# Mutating a minibinder against Replication-relaxation from Clostridium

The target is the Clostridium protein Replication-relaxation, possibly a single domain of it.

Target sequence: MCAMVLMPRDKKIMKYIEEFKGVTISQCAKMFYQKSSLDNALYQARLRLKKLYDHKYIKRYKDVNTGKLVYTKGKKISTHQLYLMNVYAEIIRLGGEIIEFIKEPSFDTDKGERRGDGLIEFTIDEGQNLKSWHSLLIEVDKDHETDIRKMHYIFNSHILQKKYEKYQIDEQEIFPQVLIIKPYIPDKPYYTNDFKITYLDYTLNRFASSVLA

Starting binder: MAELLRDRPEPWTTDDGERFVAPETTPDGEEALLVVTLPEDLRDLSEAELAEIVRREFRVKLN

Backbone model:
């Protein structure tokens, strides 16, 4: 007989894998080991995921594009999806609470149907019983660049402004911040007065200073 | 794996018969699960029989 004690954190990890199809060591550390330094969180996450794998609760594979271990229920996750979920994990690492996450949101615009890569609504605890509210329309540029005209089509559809009308102050329309994740931050980032655009590389090292500032 | 995520107050055997699961409380007061992988010769035992064997085998380790 072989035994393992499944802790509440283990159940949270497995529930995440069930819902989102997999997790990297870094994502697990950021979401479930927040009380530790990042180095210690990575160490703890690595050991715990391996134990869950060794006891056959989860499976794993190495992502060929990033070289990182991905713990799953059995199916592989695209590298594109892994980069998208890095944003999810970074929000939680920073003390965020996810209100809603929609993969591949679809918008019926005047120019036809358009899809984003992700739409995430969350709050950040600012301390003193205050929370800030945020929404991100996320694009992950891996093999092709996002056509920025798509964001203008979505903006002009007013679908997202209507979705968030309950959060308006003084009838000012709300549109999410557009977050574009790229291999490199461009030298000439696009600018418009219609909505905020933020560019980050895959590390997300500037997420707090660029997105949440 | 979904089976392990449901709240159950009493011990049970998983649907595939491979594991026996018992709710436990950690020293910190958190709810946990003792999950025992059963050798093939124990998979036909009742949950009551398995609970007795597991309690005897692991009671020191669960403190």
């Amino acid at each position: 007989m072989c035994a393992m004690v499944l802790m509440p954190r283990d159940k949270k990890i497995m529930k995440y894998i069930e819902e989102f199809k997999g997790v990297t060591i870094s994502q697990c550390a950021k979401m479930f080991y927040q009380k530790s330094s990042l180095d210690n969180a990575l160490y703890q996450a690595r050991l715990r995921l391996k134990k869950l794998y060794d006891h056959k609760y989860i499976k794993r594979y190495k992502d060929v594009n990033t070289g990182k271990l991905v713990y799953t229920k059995g199916k592989k996750i695209s590298t594109h999806q892994l980069y998208l979920m890095n944003v999810y994990a970074e929000i939680i690492r920073l003390g965020g609470e996810i209100i809603e996450f929609i993969k591949e949101p679809s918008f019926d615009t005047d120019k036809g149907e358009r899809r984003g890569d992700g739409l995430i609504e969350f709050t950040i605890d600012e301390g003193q019983n205050l929370k800030s509210w945020h929404s991100l329309l996320i694009e992950v540029d891996k093999d092709h660049e996002t056509d920025i005209r798509k964001m203008h089509y979505i903006f002009n559809s007013h679908i997202l402004q209507k979705k968030y009308e309950k959060y308006q102050i003084d009838e000012q329309e709300i549109f999410p911040q557009v977050l574009i994740i790229k291999p490199y931050i461009p030298d000439k980032p696009y600018y418009t007065n219609d909505f905020k655009i933020t560019y980050l590389d895959y590390t997300l090292n500037r997420f707090a200073s660029s997105v949440l500032a | 794996m979904a089976e392990l995520l449901r709240d159950r107050p009493e011990p049970w055997t998983t649907d595939d018969g491979e594991r026996f699961v018992a709710p436990e409380t950690t020293p910190d007061g958190e709810e946990a699960l003792l999950v025992v992988t059963l050798p093939e010769d124990l998979r036909d035992l009742s949950e009551a029989e398995l609970a007795e064997i597991v309690r005897r085998e692991f009671r020191v380790k669960l403190n």

Every structure and outcome here comes from comparing computed predictions, not from measurement.

## Leucine 4 to methionine, leucine 5 to proline

Problem: Indicate whether mutating binder leucine 4 to methionine and leucine 5 to proline raises, lowers, or preserves predicted binding.

Solution: Lowers it sharply. Beforehand, binder Leu4 rests against target Tyr57, and its loop neighbor Leu5 against the target's helical Lys11, Met14 and Lys15. The mutant cannot be placed reliably. Proline may distort the loop, but its effect is not isolated.

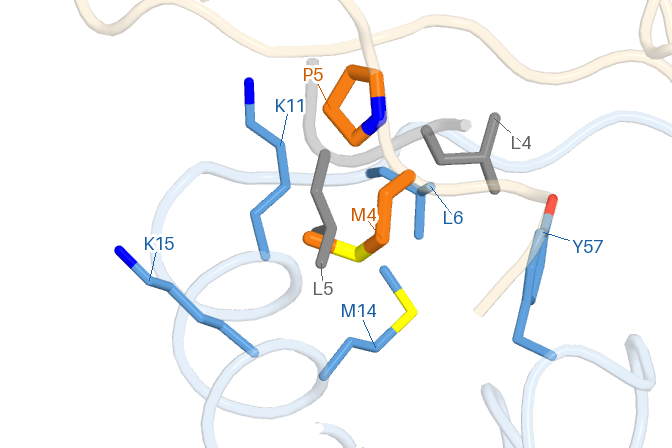
Leucine 4 to methionine and leucine 5 to proline on the earlier pose (old side chains gray, new orange), with target Leu6, Lys11, Met14, Lys15 and Tyr57 in blue. These views use one predicted model apiece and draw its polar contacts as dashes; some don't hold up in repeat predictions, and the text doesn't count them.

## Leucine 4 to phenylalanine, leucine 5 to arginine, alanine 32 to arginine

Problem: Tell me if these three binder mutations compromise predicted binding.

Solution: Yes, severely. The leucines meet the target's helix and Tyr57, and binder Ala32 lies against target Met7, but the mutant has no dependable bound position. Arginine at 5 may be repelled by target Lys11 and Lys15, and at 32 it may be too bulky.

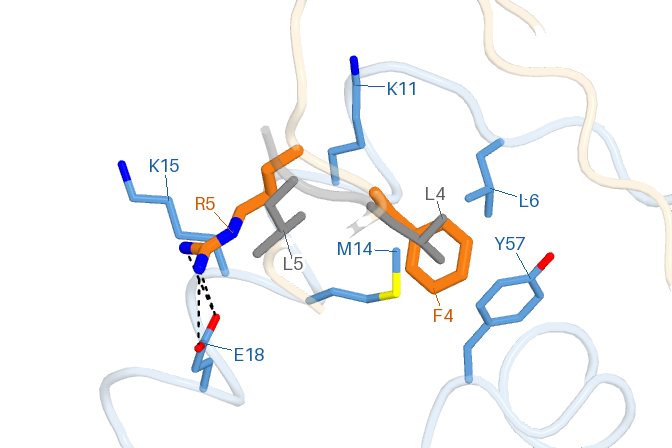
Leucine 4 to phenylalanine and leucine 5 to arginine, with target Lys11, Met14, Lys15 and Tyr57.

## Glutamate 30 to aspartate, leucine 33 to tyrosine, valine 35 to isoleucine

Problem: Is predicted binding better after these mutations in the binder's second strand, or not?

Solution: Not. It's far worse. Binder Glu30 touches target Pro8, while Leu33 and Val35 form backbone hydrogen bonds with target Leu6 and Met4, pairing the two strands. The mutant's placement is uncertain, and this result alone cannot single out a cause.

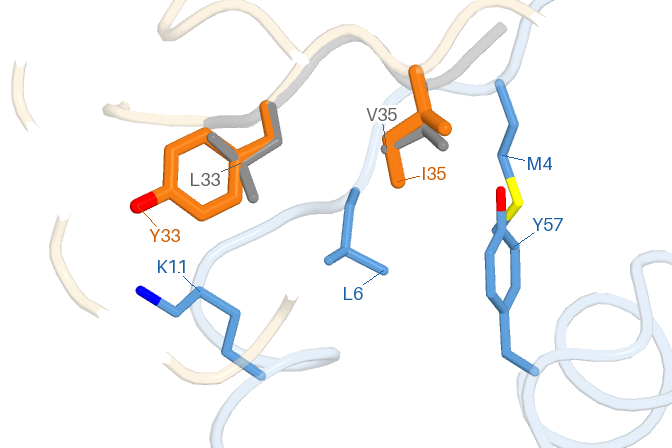
Leucine 33 to tyrosine and valine 35 to isoleucine, with target Met4, Leu6, Lys11 and Tyr57.

## Leucine 5 to tyrosine, leucine 34 to glycine, valine 35 to isoleucine

Problem: Indicate whether this combination raises, lowers, or preserves modelled binding.

Solution: Lowers it greatly, leaving no trustworthy complex. Originally, binder Leu5 meets the target helix, Leu34 grazes target Ala3, Met4 and Val5, and Val35 nestles against target Leu6 and Tyr57. Flexible glycine could loosen the pairing strand, though either larger side chain might also fit poorly.

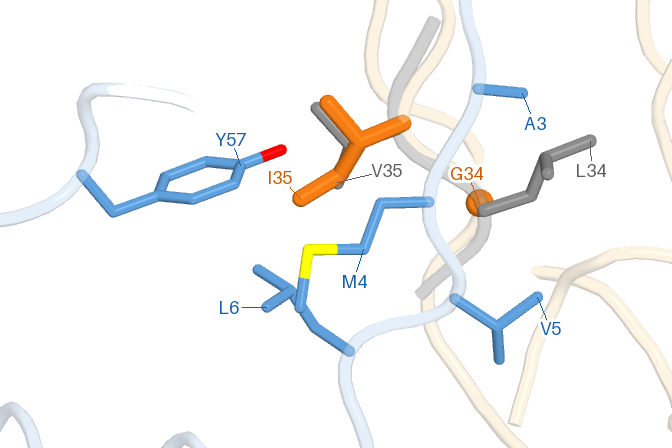
Leucine 34 to glycine and valine 35 to isoleucine on the earlier pose, with target Ala3 through Leu6 and Tyr57.

## Glutamate 31 to leucine, proline 39 to aspartate

Problem: Tell me if mutating binder glutamate 31 to leucine and proline 39 to aspartate compromises predicted binding.

Solution: Yes, badly. Binder Glu31 only brushes target Pro8, whereas Pro39 sits against target Met1. No convincing arrangement emerges for the mutant. A charge beside that nonpolar methionine is one possible cause.

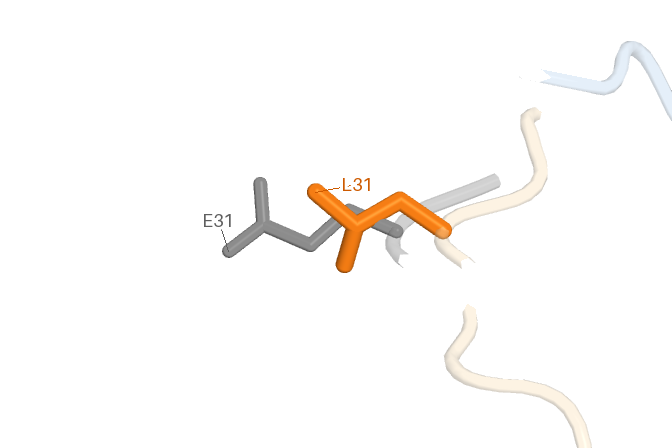
Glutamate 31 to leucine on the earlier pose, with no target residue close enough to draw.

## Arginine 19 to lysine, proline 39 to methionine, phenylalanine 58 to methionine

Problem: Is computed binding better after these three mutations, or not?

Solution: Not. It's much worse. Binder Arg19 hydrogen-bonds to the backbone of target His55 and leans on target Tyr57, while binder Pro39 and Phe58 cover target Met1 and Ala3. The mutant docks too uncertainly to show which change matters.

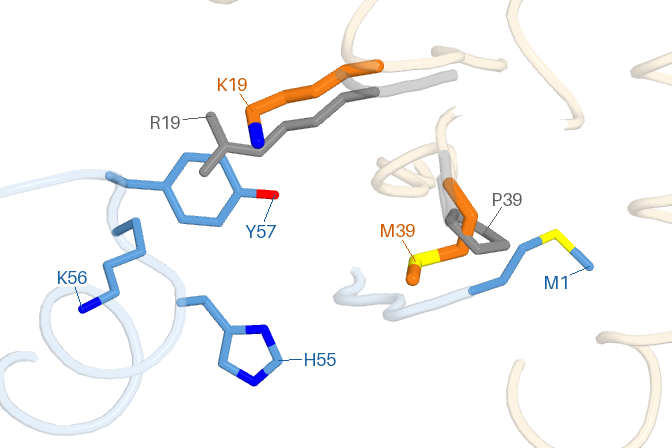
Arginine 19 to lysine and proline 39 to methionine, with target Met1, His55, Lys56 and Tyr57.

## Glutamate 24 to isoleucine, leucine 33 to tyrosine, leucine 62 to phenylalanine

Problem: Indicate whether these binder mutations raise, lower, or preserve predicted binding.

Solution: They raise it, making this the best design so far. Ile24 reaches target Val5, a nonpolar match, where glutamate has no steady contact. Tyr33 keeps leucine's backbone bond to target Leu6 and its contact with Lys11. Position 62 has no lasting partner either way.

Elsewhere, target Lys11 gains a backbone hydrogen bond from binder Arg6 and a salt bridge with Asp7, and binder Thr37 settles against target Cys2. No single mutation can take the credit.

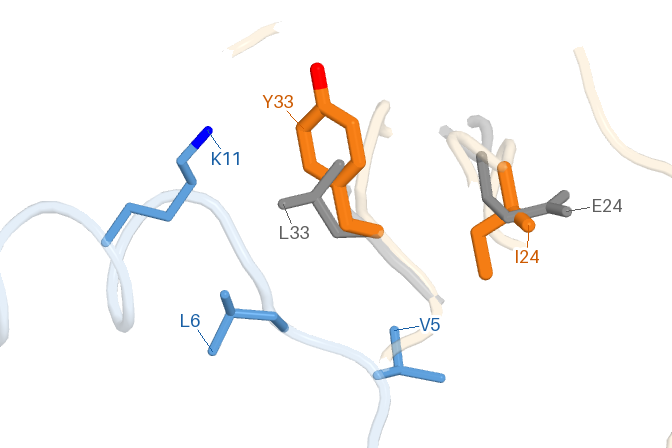
Glutamate 24 to isoleucine and leucine 33 to tyrosine, with target Val5, Leu6 and Lys11.

## Glutamate 30 to tryptophan, valine 36 to phenylalanine, phenylalanine 58 to methionine

Problem: Tell me if this set of mutations compromises modelled binding.

Solution: Yes, heavily. In the best design so far, Glu30 touches target Met7, Val36 meets target Met1, and Phe58 spans target Met1 and Ala3. The mutant finds no reliable fit, perhaps because two new aromatic side chains crowd the pairing strand.

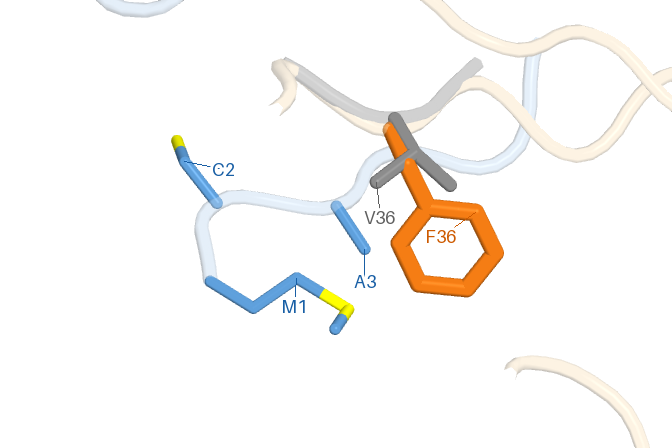
Valine 36 to phenylalanine, with target Met1, Cys2 and Ala3.

## Arginine 6 to glutamate

Problem: Is predicted binding better after mutating binder arginine 6 to glutamate, or not?

Solution: Better, yes, and the mutation is carried forward. Both versions of this loop residue make a backbone hydrogen bond to target Lys11, so the contacts do not explain the gain. A negative charge plausibly suits the neighborhood of target Lys11 and Lys15 better than a positive one.

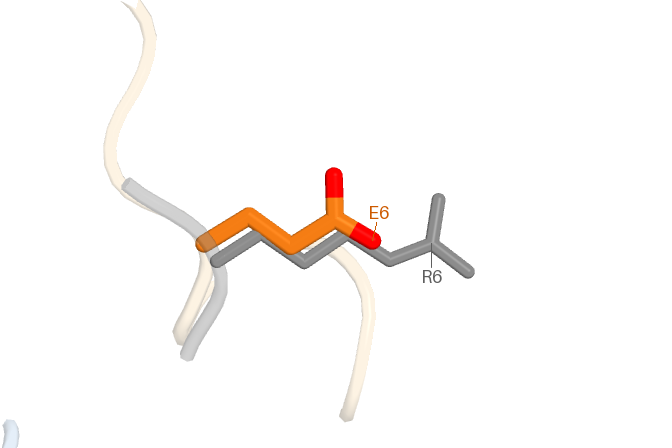
Arginine 6 to glutamate, with no target residue close enough to draw.

## Glutamate 6 to arginine, threonine 26 to aspartate, tyrosine 33 to glutamine

Problem: Indicate whether this trio raises, lowers, or preserves computed binding.

Solution: Lowers it steeply. Binder position 6 loses its backbone bond to target Lys11, and Asp26 scarcely reaches target Met7, on which threonine rests. Gln33 keeps tyrosine's contacts and even adds a hydrogen bond to target Lys11. Undoing the favorable charge swap at 6 probably contributes to the drop.

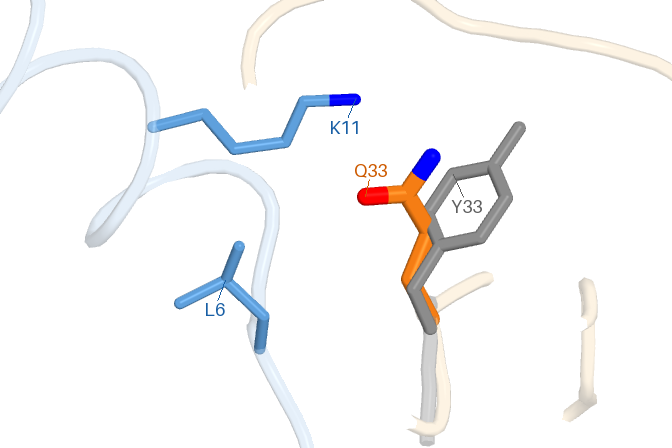
Tyrosine 33 to glutamine, with target Leu6 and Lys11.

## Leucine 38 to tryptophan

Problem: Tell me if mutating binder leucine 38 to tryptophan compromises predicted binding.

Solution: Yes, severely. Leucine in this loop only skims target Met1. Tryptophan presses against it, but binder Leu42 loses its own contact with that methionine. The large ring seems to disrupt the existing packing.

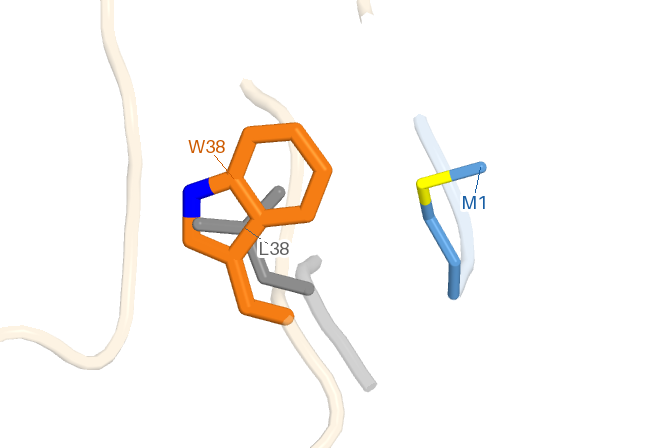
Leucine 38 to tryptophan, with target Met1.

## Arginine 19 to leucine, tyrosine 33 to aspartate

Problem: Is modelled binding better after mutating binder arginine 19 to leucine and tyrosine 33 to aspartate, or not?

Solution: Better, yes, and this becomes the best design so far. Asp33 keeps the backbone bond to target Leu6 and trades packing against target Lys11 for a salt bridge. Leu19 gives up the hydrogen bond to target His55 and most contact with Tyr57. The new charge pair is a likely reason, although neither mutation is tested alone.

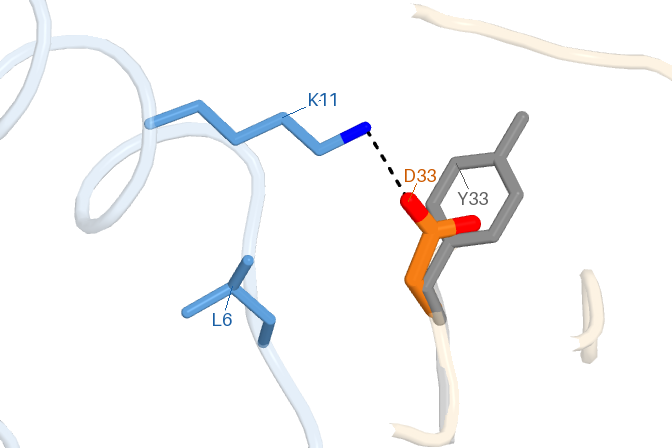
Tyrosine 33 to aspartate, with target Leu6 and Lys11.

## Isoleucine 53 to leucine, phenylalanine 58 to tyrosine

Problem: Indicate whether these two mutations in the binder's helix raise, lower, or preserve predicted binding.

Solution: They lower it. Leu53 still touches target Met1, but Tyr58 keeps only target Ala3, where phenylalanine reaches both. The added hydroxyl may sit poorly in this nonpolar cluster, though the reshaped position 53 could also matter.

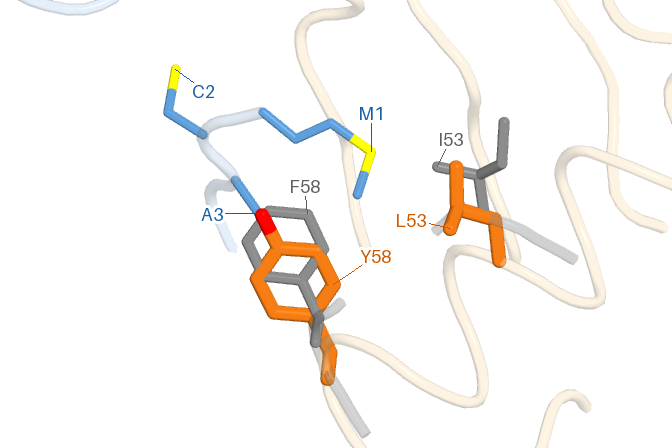
Isoleucine 53 to leucine and phenylalanine 58 to tyrosine, with target Met1, Cys2 and Ala3.

## Valine 35 to isoleucine

Problem: Tell me if mutating binder valine 35 to isoleucine compromises computed binding.

Solution: Yes, greatly. Isoleucine retains the backbone bond to target Met4 and the packing against target Leu6 and Tyr57, yet binder Glu6 loses its backbone bond to target Lys11. One extra carbon may shift a snug interface, which could also help explain the two earlier mutants carrying this mutation.

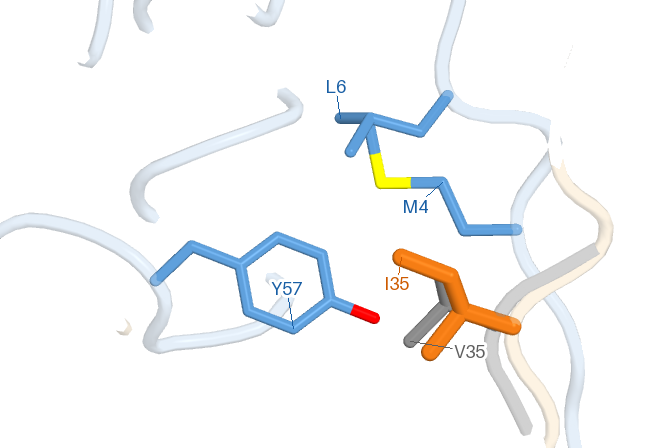
Valine 35 to isoleucine, with target Met4, Leu6 and Tyr57.

## Leucine 5 to alanine, leucine 42 to methionine

Problem: Is predicted binding better after mutating binder leucine 5 to alanine and leucine 42 to methionine, or not?

Solution: Not. It's worse. Ala5 still touches target Lys15 but loses Met14. Met42 preserves the contact with target Met1, and binder Asp33 gains packing against target Lys11. Thinner coverage of the target helix may explain the decline, though the two mutations are not separated.

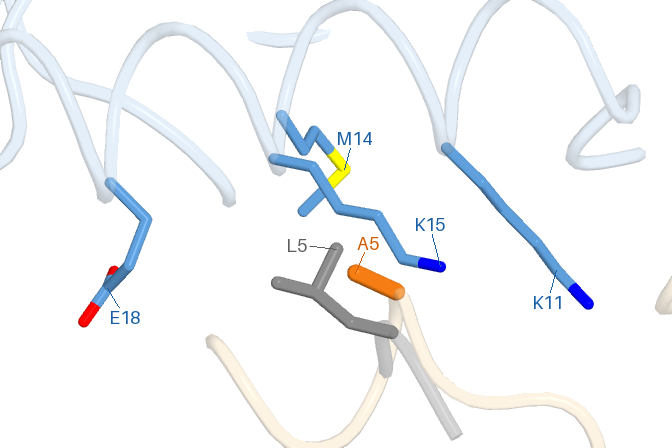
Leucine 5 to alanine, with target Lys11, Met14, Lys15 and Glu18.

## What this target wants from a binder

The best design overall carries arginine 6 to glutamate, arginine 19 to leucine, glutamate 24 to isoleucine, leucine 33 to aspartate and leucine 62 to phenylalanine. It is predicted to bind far better than the start, with a confidently modelled interface.

Final binder: MAELLEDRPEPWTTDDGELFVAPITTPDGEEADLVVTLPEDLRDLSEAELAEIVRREFRVKFN

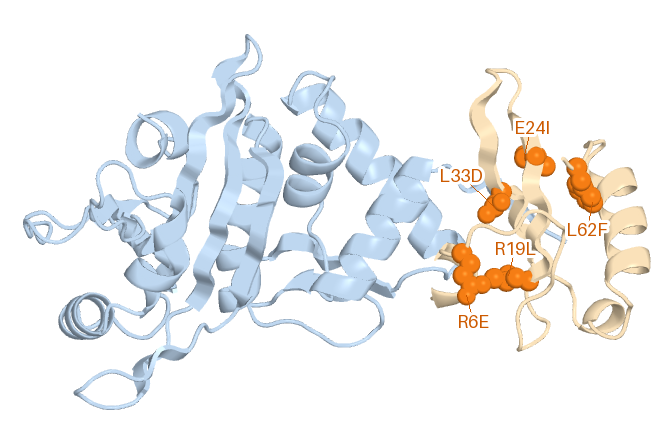
The final complex, with the target pale blue, the binder pale orange and the mutated side chains as orange spheres.

The predictions favor a binder strand whose positions 33, 35 and 37 pair with the backbone of target Leu6, Met4 and Cys2. They also favor acidic residues around target Lys11: binder Asp7 and Asp33 form salt bridges, and Glu6 bonds through its backbone.

Elsewhere, the preferred packing is mostly nonpolar. Binder Leu4 and Leu5 cover target Met14, Ile24 meets target Val5, and Val35 fits against target Leu6 and Tyr57. Binder Val36, Pro39, Leu42, Ile53 and Phe58 surround target Met1, while Thr26, Glu30 and Ala32 flank target Met7.

The predictions argue most directly against arginine at binder position 6, isoleucine at 35 and tryptophan at 38. Replacing binder Leu5, Pro39 or Phe58 also looks risky, although that evidence comes only from combined mutations.